Target, a nucleoside triphosphatase from Bacillales: MYAFNDDFGLPVKLTFSPEEYRNHQAGHVLIFAFYQGKLLFTRHRKRGVELPGGKVEPGESSLAAAVREVYEETGAILEGIERIGQYTIDDSMRKDIYIAKVAHYTNQPSGSDVLATIVFPDIPRDVKGNQEFSRILQDDVYPLALERALRHPFAES

Starting binder, a 116-residue nanobody: QVQLQESGGGLVQPGGSLRLSCAASGDISSLVLVGWYRQSPGKQRELVATITRSGGTNHVYSVKGRFTISRENAKNAWYLQMNSLKPEDTGVYYCHALDDDGEESWGQGTQVTVSS

A model of the two together, with the target as the first chain:
């Protein structure tokens, strides 16, 4: 269990242990999606560069939400997806962390606040202080979860 | 998208009090964080106080003990009670909100002037 504050000063509790997260339903998802070993970022119209993610809809599992959000924001079609962690913000908002392997792209669906899908030649390890990146990515969730994601088979070329 | 409107600013003498209100255009129960910022002439906007969805408050050191933030979800509003006002509290006060998707919303600001 990791504990720290986000960029807004809200307390975050993060776990990668299935025993700690499997029985707690999340209302949001965050996805580390890899295509041929490259991590997919999104450029949000207002928030800047971030990872695919969003709310779980009524009647939807967090797994289904993760698949839907990646498709809606990037056009990516997945061949694999797995929950790797979970975190809470202010003990009131709960987010599941997924890793996904992209099989191929379709065109990004229209009507999204996501303007582009972005791939970096070298995956940034920490984005704190980089104003190109969304404030929601500027805490220790991203570097800690990235460390785990990069060891997962879905992150291989 | 929540729209925010401040009220309650004005001119007050040192040692006086004001109560700022932020009215939101819709339900605020899902807002993870609401708060107040201020901007003095020639300076950058700075945090004054926040209150979380769970009720946790934070006040910056310069206002601690003098200002109190509160939140009233049933009225879609939050407030800043400002007591023992000093000339250095002069500035434009903005209400701010963060929703559970990470979207920030800002009001247009209300002037607070503390002067003899």
């Amino acid at each position: 269990m990791y504990a720290f504050n986000d960029d807004f000063g809200l307390p975050v509790k993060l776990t990668f242990s299935p025993e700690e997260y499997r029985n707690h339903q999340a209302g949001h998802v965050l996805i580390f999606a890899f295509y041929q070993g490259k991590l997919l970022f999104t450029r949000h119209r207002k928030r800047g560069v971030e990872l695919p993610g969003g709310k779980v809809e009524p009647g939807e599992s967090s797994l289904a939400a993760a698949v839907r959000e990646v498709y809606e924001e990037t056009g990516a079609i997945l061949e694999g997806i797995e929950r790797i962690g979970q975190y809470t913000i202010d003990d009131s908002m709960r987010k599941d962390i997924y890793i996904a392997k992209v099989a191929h792209y379709t065109n990004q669906p229209s009507g999204s606040d996501v303007l582009a899908t972005i791939v970096f030649p070298d995956i940034p390890r920490d984005v704190k202080g980089n104003q190109e990146f969304s404030r929601i990515l500027q805490d220790d969730v991203y570097p800690l979860a990235l460390e785990r994601a990069l060891r997962h088979p879905f992150a291989e070329s | 998208q929540v729209q925010l409107q401040e009220s309650g600013g004005g001119l007050v003498q040192p040692g006086g009090s004001l109560r700022l209100s932020c009215a939101a255009s819709g339900d605020i129960s899902s807002l993870v964080l609401v708060g107040w910022y201020r901007q003095s002439p020639g300076k950058q906007r700075e945090l004054v106080a926040t209150i979380t969805r769970s009720g946790g408050t934070n006040h910056v050191y310069s206002v601690k003990g003098r200002f109190t933030i509160s939140r009233e979800n049933a009225k879609n509003a939050w407030y800043l009670q400002m007591n023992s006002l000093k000339p250095e509290d002069t500035g434009v006060y903005y209400c701010h909100a963060l929703d559970d998707d990470g979207e920030e919303s800002w009001g247009q600001g209300t002037q607070v002037t503390v002067s003899s």

The site on the target is built mostly from strands and loops. The binder's CDR1 lies against target Leu10 and Met93, while CDR2 hydrogen-bonds to target Asp90 and Ser92. CDR3 covers target Phe8 and His28, and its acidic side chains pair with target Arg47, Lys55 and Arg135. Residues are numbered sequentially along each chain, not by an antibody scheme.

All structures here are models, and every effect on binding comes from a computed interface score rather than an experiment. Each mutant is compared with the parent sequence, meaning the best design up to that point.

## Mutant 1: N58K

With N58K in CDR2, predicted affinity increases. Binder Asn58 has no steady contact with the target, whereas the longer lysine reaches the backbone of target Gly9 and donates a hydrogen bond. Binder Arg53 also gains a bond to the backbone of target Ser92. The added reach probably puts an idle position to use, and Lys58 is carried forward.

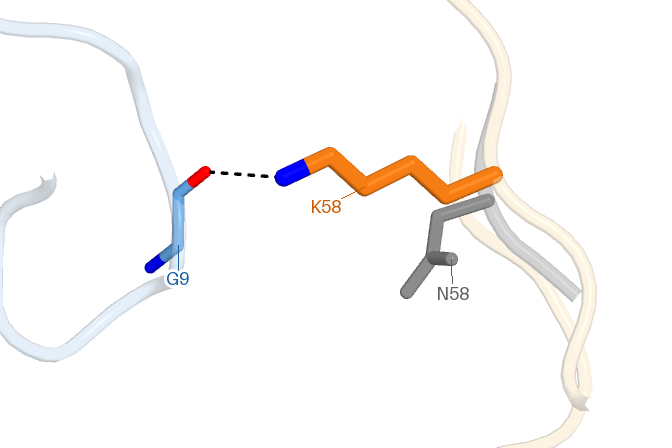
N58K beside target Gly9, with the old side chain in gray, the new one in orange and target residues in blue. These views use one predicted model apiece and draw its polar contacts as dashes; a bond that most other predictions lack is treated as absent in the text.

## Mutant 2: D100E

The CDR3 substitution D100E leaves the ranking about the same. Binder Asp100 rests against target His28, hydrogen-bonds to it through the backbone, and forms a salt bridge with target Lys55. Glutamate keeps the packing and the salt bridge, but trades the hydrogen bond for contact with target Met93. Binder Arg53 adds a bond to target Ser92. Gains and losses seem to cancel, and Asp100 stays.

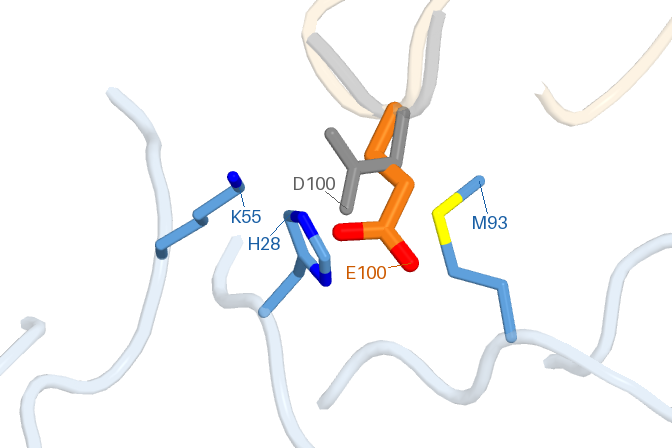
D100E with target His28, Lys55 and Met93.

## Mutant 3: V32L

V32L, in CDR1, is expected to make a stronger binder. In this parent, Val32 only grazes target Leu10 and Met93. Leucine, one carbon larger, settles against both, which plausibly fills a hydrophobic gap. Binder Arg53 also engages target Ser92 more fully, and binder Asp100 now meets Met93. Leu32 joins the parent sequence.

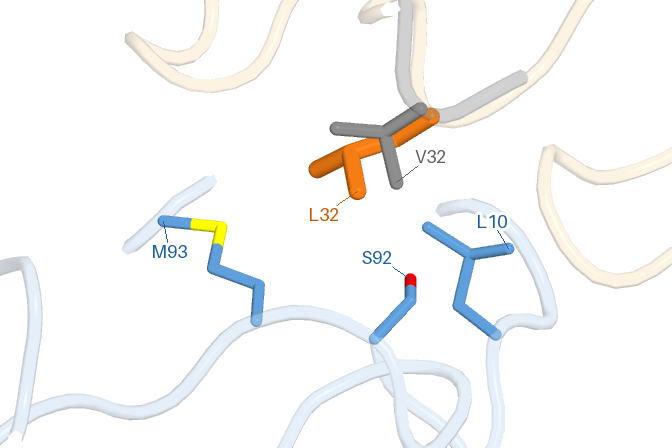
V32L among target Leu10, Ser92 and Met93.

## Mutant 4: K58P

The K58P mutant ranks far worse. The hydrogen bond from binder Lys58 to target Gly9 disappears, and proline makes only glancing contact there. Since the original asparagine also lacked this bond, so large a drop may have a further cause: proline restricts the backbone and could distort the end of CDR2. Lys58 is retained.

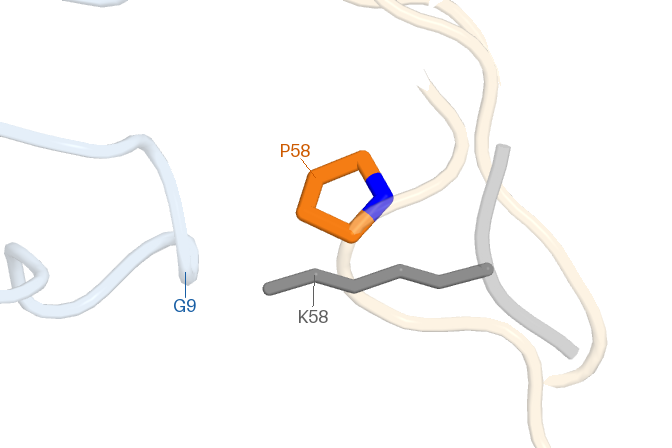
K58P near target Gly9, with the old binder laid onto the new pose.

## Mutant 5: R53Y

Predicted affinity decreases sharply with R53Y in CDR2. Binder Arg53 lies along target Ser92 and hydrogen-bonds to its side chain and backbone. Tyrosine merely brushes Ser92 and Asp90, suggesting that a rigid ring cannot stand in for a flexible donor. Elsewhere, binder Ser29 gains a bond to target Lys55 and binder Gln1 loses one to target Lys46. The substitution is discarded.

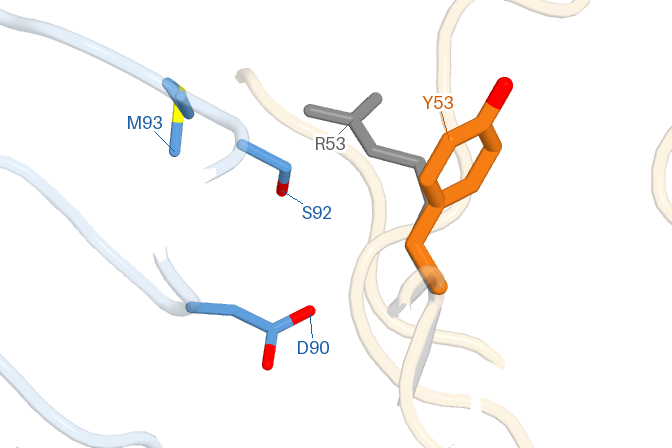
R53Y with target Asp90, Ser92 and Met93.

## Mutant 6: E103D

E103D, in CDR3, is superior by the score. Binder Glu103 both leans on target Arg47 and forms a salt bridge with it, while aspartate keeps only the salt bridge. The contacts do not explain the gain, although a shorter side chain may give up less freedom on pairing. Asp103 is carried forward.

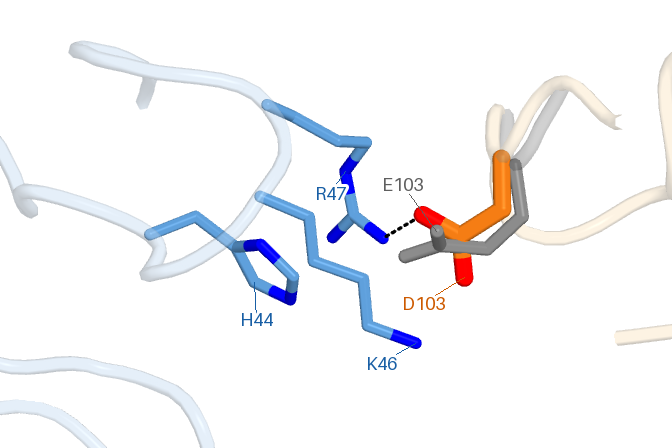
E103D near target His44, Lys46 and Arg47.

## Mutant 7: R53Q

With R53Q, the nanobody is predicted to bind worse. Glutamine still hydrogen-bonds to target Ser92, but lacks arginine's packing and its bond to that residue's backbone. Binder Asp100 also loses touch with target Met93. A shorter, neutral donor apparently does only part of the job, so Arg53 remains.

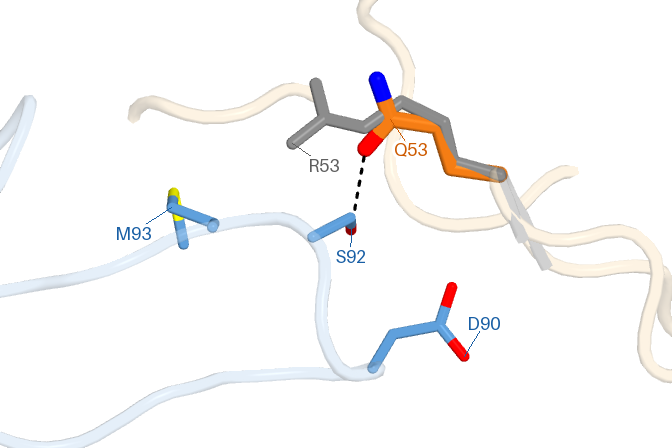
R53Q with target Asp90, Ser92 and Met93.

## Mutant 8: T52V

The CDR2 mutant T52V is markedly inferior by the score. Valine has nearly the shape of threonine and keeps its packing against target Leu10 and Asp90. However, a methyl replaces the hydroxyl, so the hydrogen bond to Asp90 is gone. Placing a nonpolar group against a carboxylate that has lost its partner is probably costly. The parent keeps Thr52.

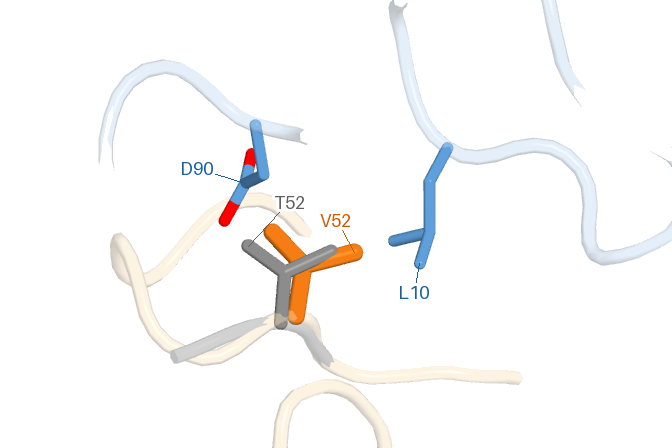
T52V beside target Leu10 and Asp90.

## Mutant 9: L32F

L32F is expected to give a much weaker binder. Phenylalanine keeps leucine's contacts with target Leu10 and Met93 and adds Ile89, and other binder residues gain contacts with target Phe8 and Arg135. Yet binder Thr52 leaves Leu10, and binder Arg53 loses its hydrogen bonds to target Ser92. The ring seems too bulky to fit without disturbing CDR2, and Leu32 stays.

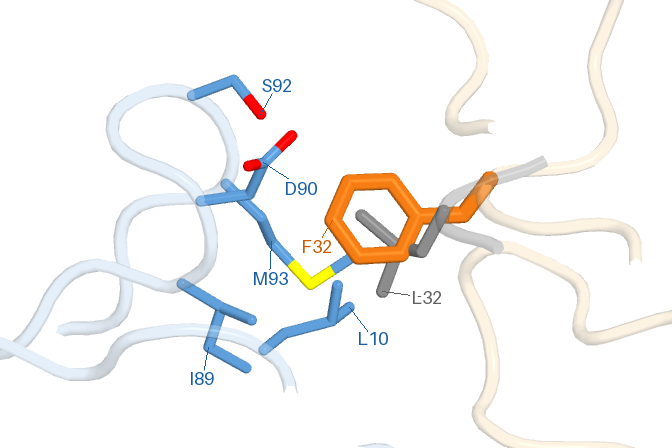
L32F among target Leu10, Ile89, Asp90, Ser92 and Met93.

## Mutant 10: T57I

Predicted affinity is essentially unchanged by T57I in CDR2. Neither threonine nor isoleucine makes steady contact with the target, so the added hydrophobic surface presumably has nothing to meet. The parent sequence is unaltered.

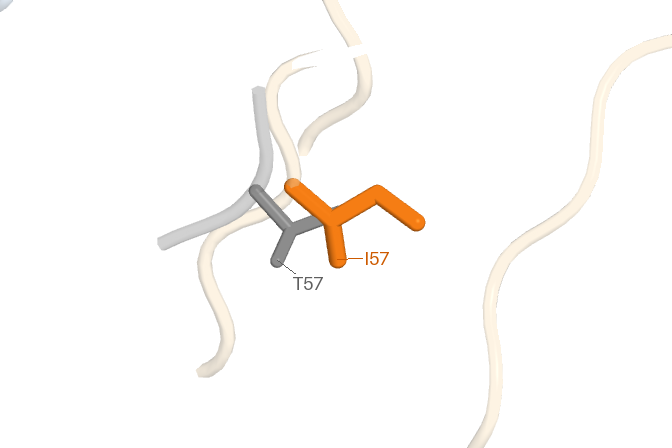
T57I, with no target residue close enough to be drawn.

## Mutant 11: D100E

Tested in the parent that now carries Leu32 and Asp103, D100E again ranks about level. Glutamate preserves the packing against target His28 and Met93, but loses the backbone hydrogen bond to His28 and, this time, the salt bridge to target Lys55. The contacts do not show why these losses cost so little. Asp100 is kept.

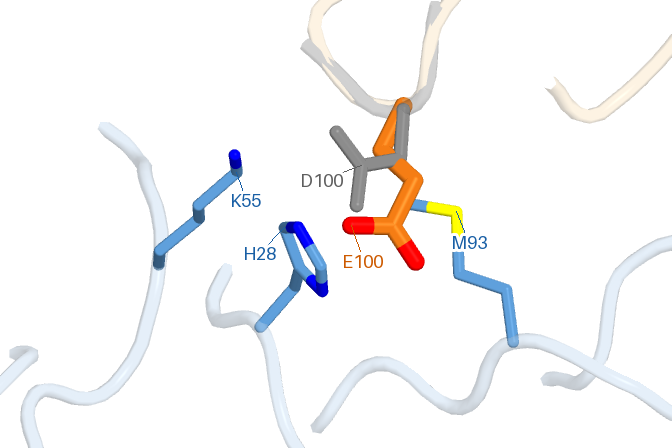
D100E with target His28, Lys55 and Met93.

## Mutant 12: R53N

The R53N mutant ranks worse. Asparagine makes none of arginine's contacts with target Ser92 and only skims target Asp90, while binder Asp100 again parts from target Met93. Together with glutamine and tyrosine, this suggests that polarity is not enough: the position needs arginine's length, flexibility and perhaps its charge. Arg53 is retained.

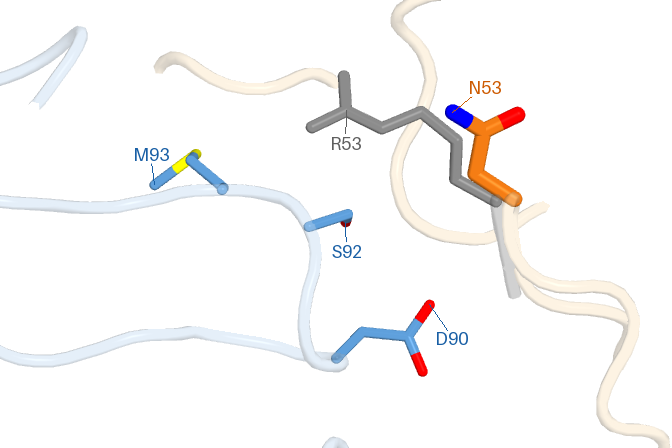
R53N with target Asp90, Ser92 and Met93.

## Mutant 13: G102L

G102L, in CDR3, is predicted to bind far worse. Binder Gly102 sits at the edge of contact with target Arg47 and Ile136. Leucine presses against Ile136, while binder Asp100 loses its contact with target Met93. These changes hardly account for the drop, though a branched, nonpolar side chain may be ill suited to such charged surroundings. Gly102 stays.

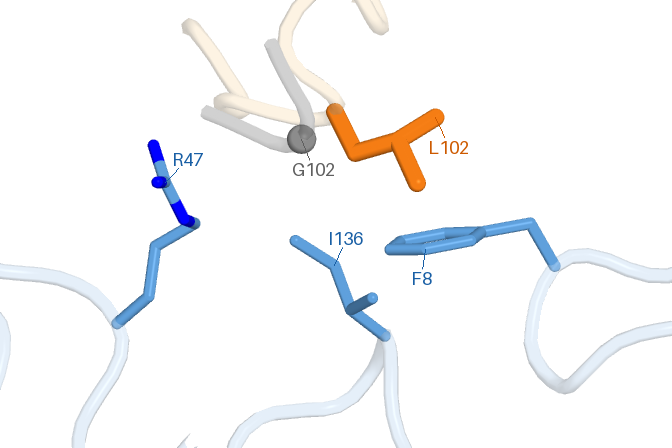
G102L near target Phe8, Arg47 and Ile136.

## Mutant 14: G102Q

G102Q makes little difference to predicted affinity. Like leucine, glutamine reaches target Ile136, but its amide also hydrogen-bonds to target Lys95. That may offset the packing that binder Asp100 loses with target His28 and Met93. The position evidently has room for a side chain, and a polar tip seems easier to accommodate. With no gain, glycine is kept.

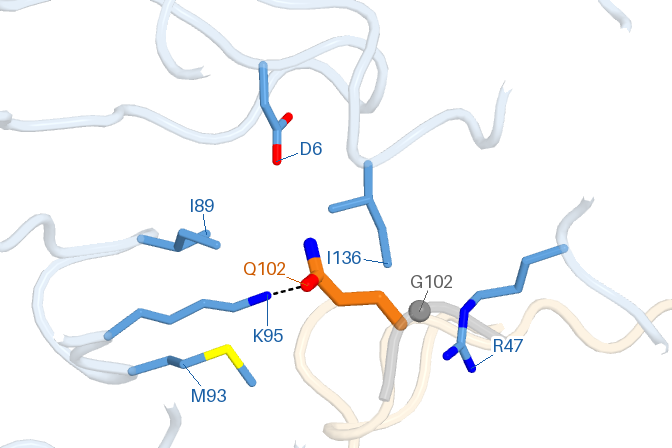
G102Q with target residues including Arg47, Lys95 and Ile136.

## Mutant 15: E104R

The CDR3 charge reversal E104R is greatly inferior by the score. Binder Glu104 lies against target Phe8 and forms a salt bridge with target Arg135. Arginine still touches Phe8 but pairs with target Asp6 instead, and the whole pose shifts. Binder Tyr37 and Leu33 find new contacts, while binder Thr52 loses target Leu10 and its hydrogen bond to Asp90, and binder Gln1 loses target Lys46. Repulsion from Arg135 may drive this rearrangement. Glu104 remains.

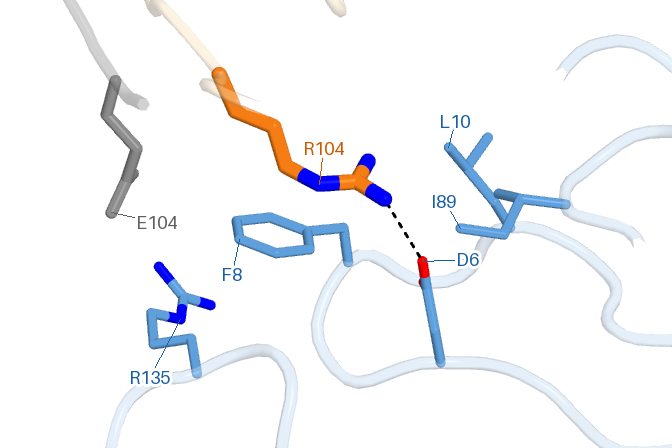
E104R with target residues including Asp6, Phe8 and Arg135.

## Mutant 16: T52S

With T52S, predicted affinity increases. Serine gives up threonine's packing against target Leu10 and Asp90 but keeps the hydrogen bond to Asp90. This complements T52V, which kept the packing, lost the bond and ranked far worse. The hydroxyl therefore appears to be what matters, and removing the methyl may let it sit more comfortably. Ser52 is carried forward.

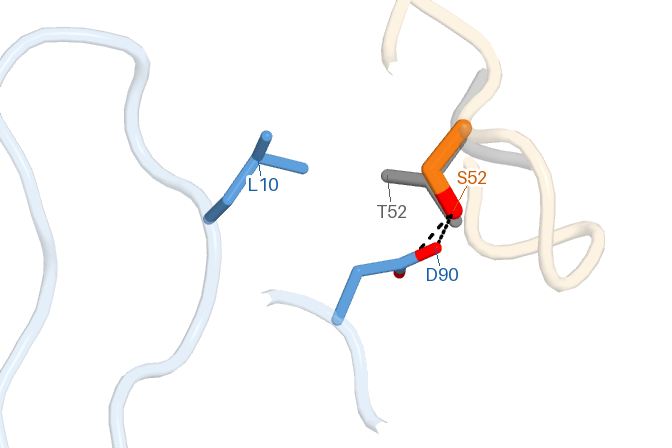
T52S beside target Leu10 and Asp90.

## The final design

The best design overall combines V32L, T52S, N58K and E103D. It ranks far better than the starting nanobody, and its interface is predicted with confidence.

Final sequence: QVQLQESGGGLVQPGGSLRLSCAASGDISSLLLVGWYRQSPGKQRELVATISRSGGTKHVYSVKGRFTISRENAKNAWYLQMNSLKPEDTGVYYCHALDDDGDESWGQGTQVTVSS

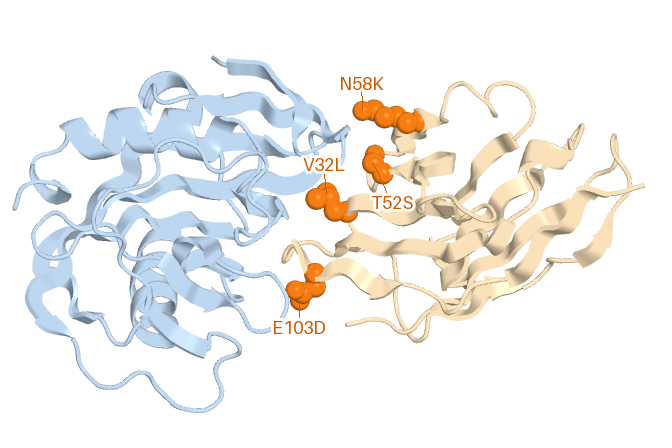
The whole final complex, with the target in pale blue, the binder in pale orange and the side chains that differ from the start as orange spheres.

## What this target wants from a binder

At target Leu10 and Met93, the predictions favor a medium-sized aliphatic side chain: leucine at binder position 32 outranks both valine and phenylalanine. Binder Leu33 and Leu98 add hydrophobic contact with target Leu10 and Phe8, respectively, though neither was varied.

In CDR2, they favor hydrogen-bond donors of the right length. A small hydroxyl at position 52 serves target Asp90, alongside binder Ser54. Arginine at 53 engages target Ser92, and lysine at 58 reaches the backbone of target Gly9.

In CDR3, the favored design is acidic. Binder Asp100 and Asp101 pair with target Lys55, Asp103 with Arg47, and Glu104 with Arg135. Either acid serves at position 100, while the shorter one is preferred at 103. Position 102 accepts glycine or glutamine, and position 57 is indifferent to isoleucine.

The predictions argue against an aromatic ring at binder position 32 or 53, shorter amides at 53, loss of the hydroxyl at 52, proline at 58, leucine at 102, and a positive charge at 104.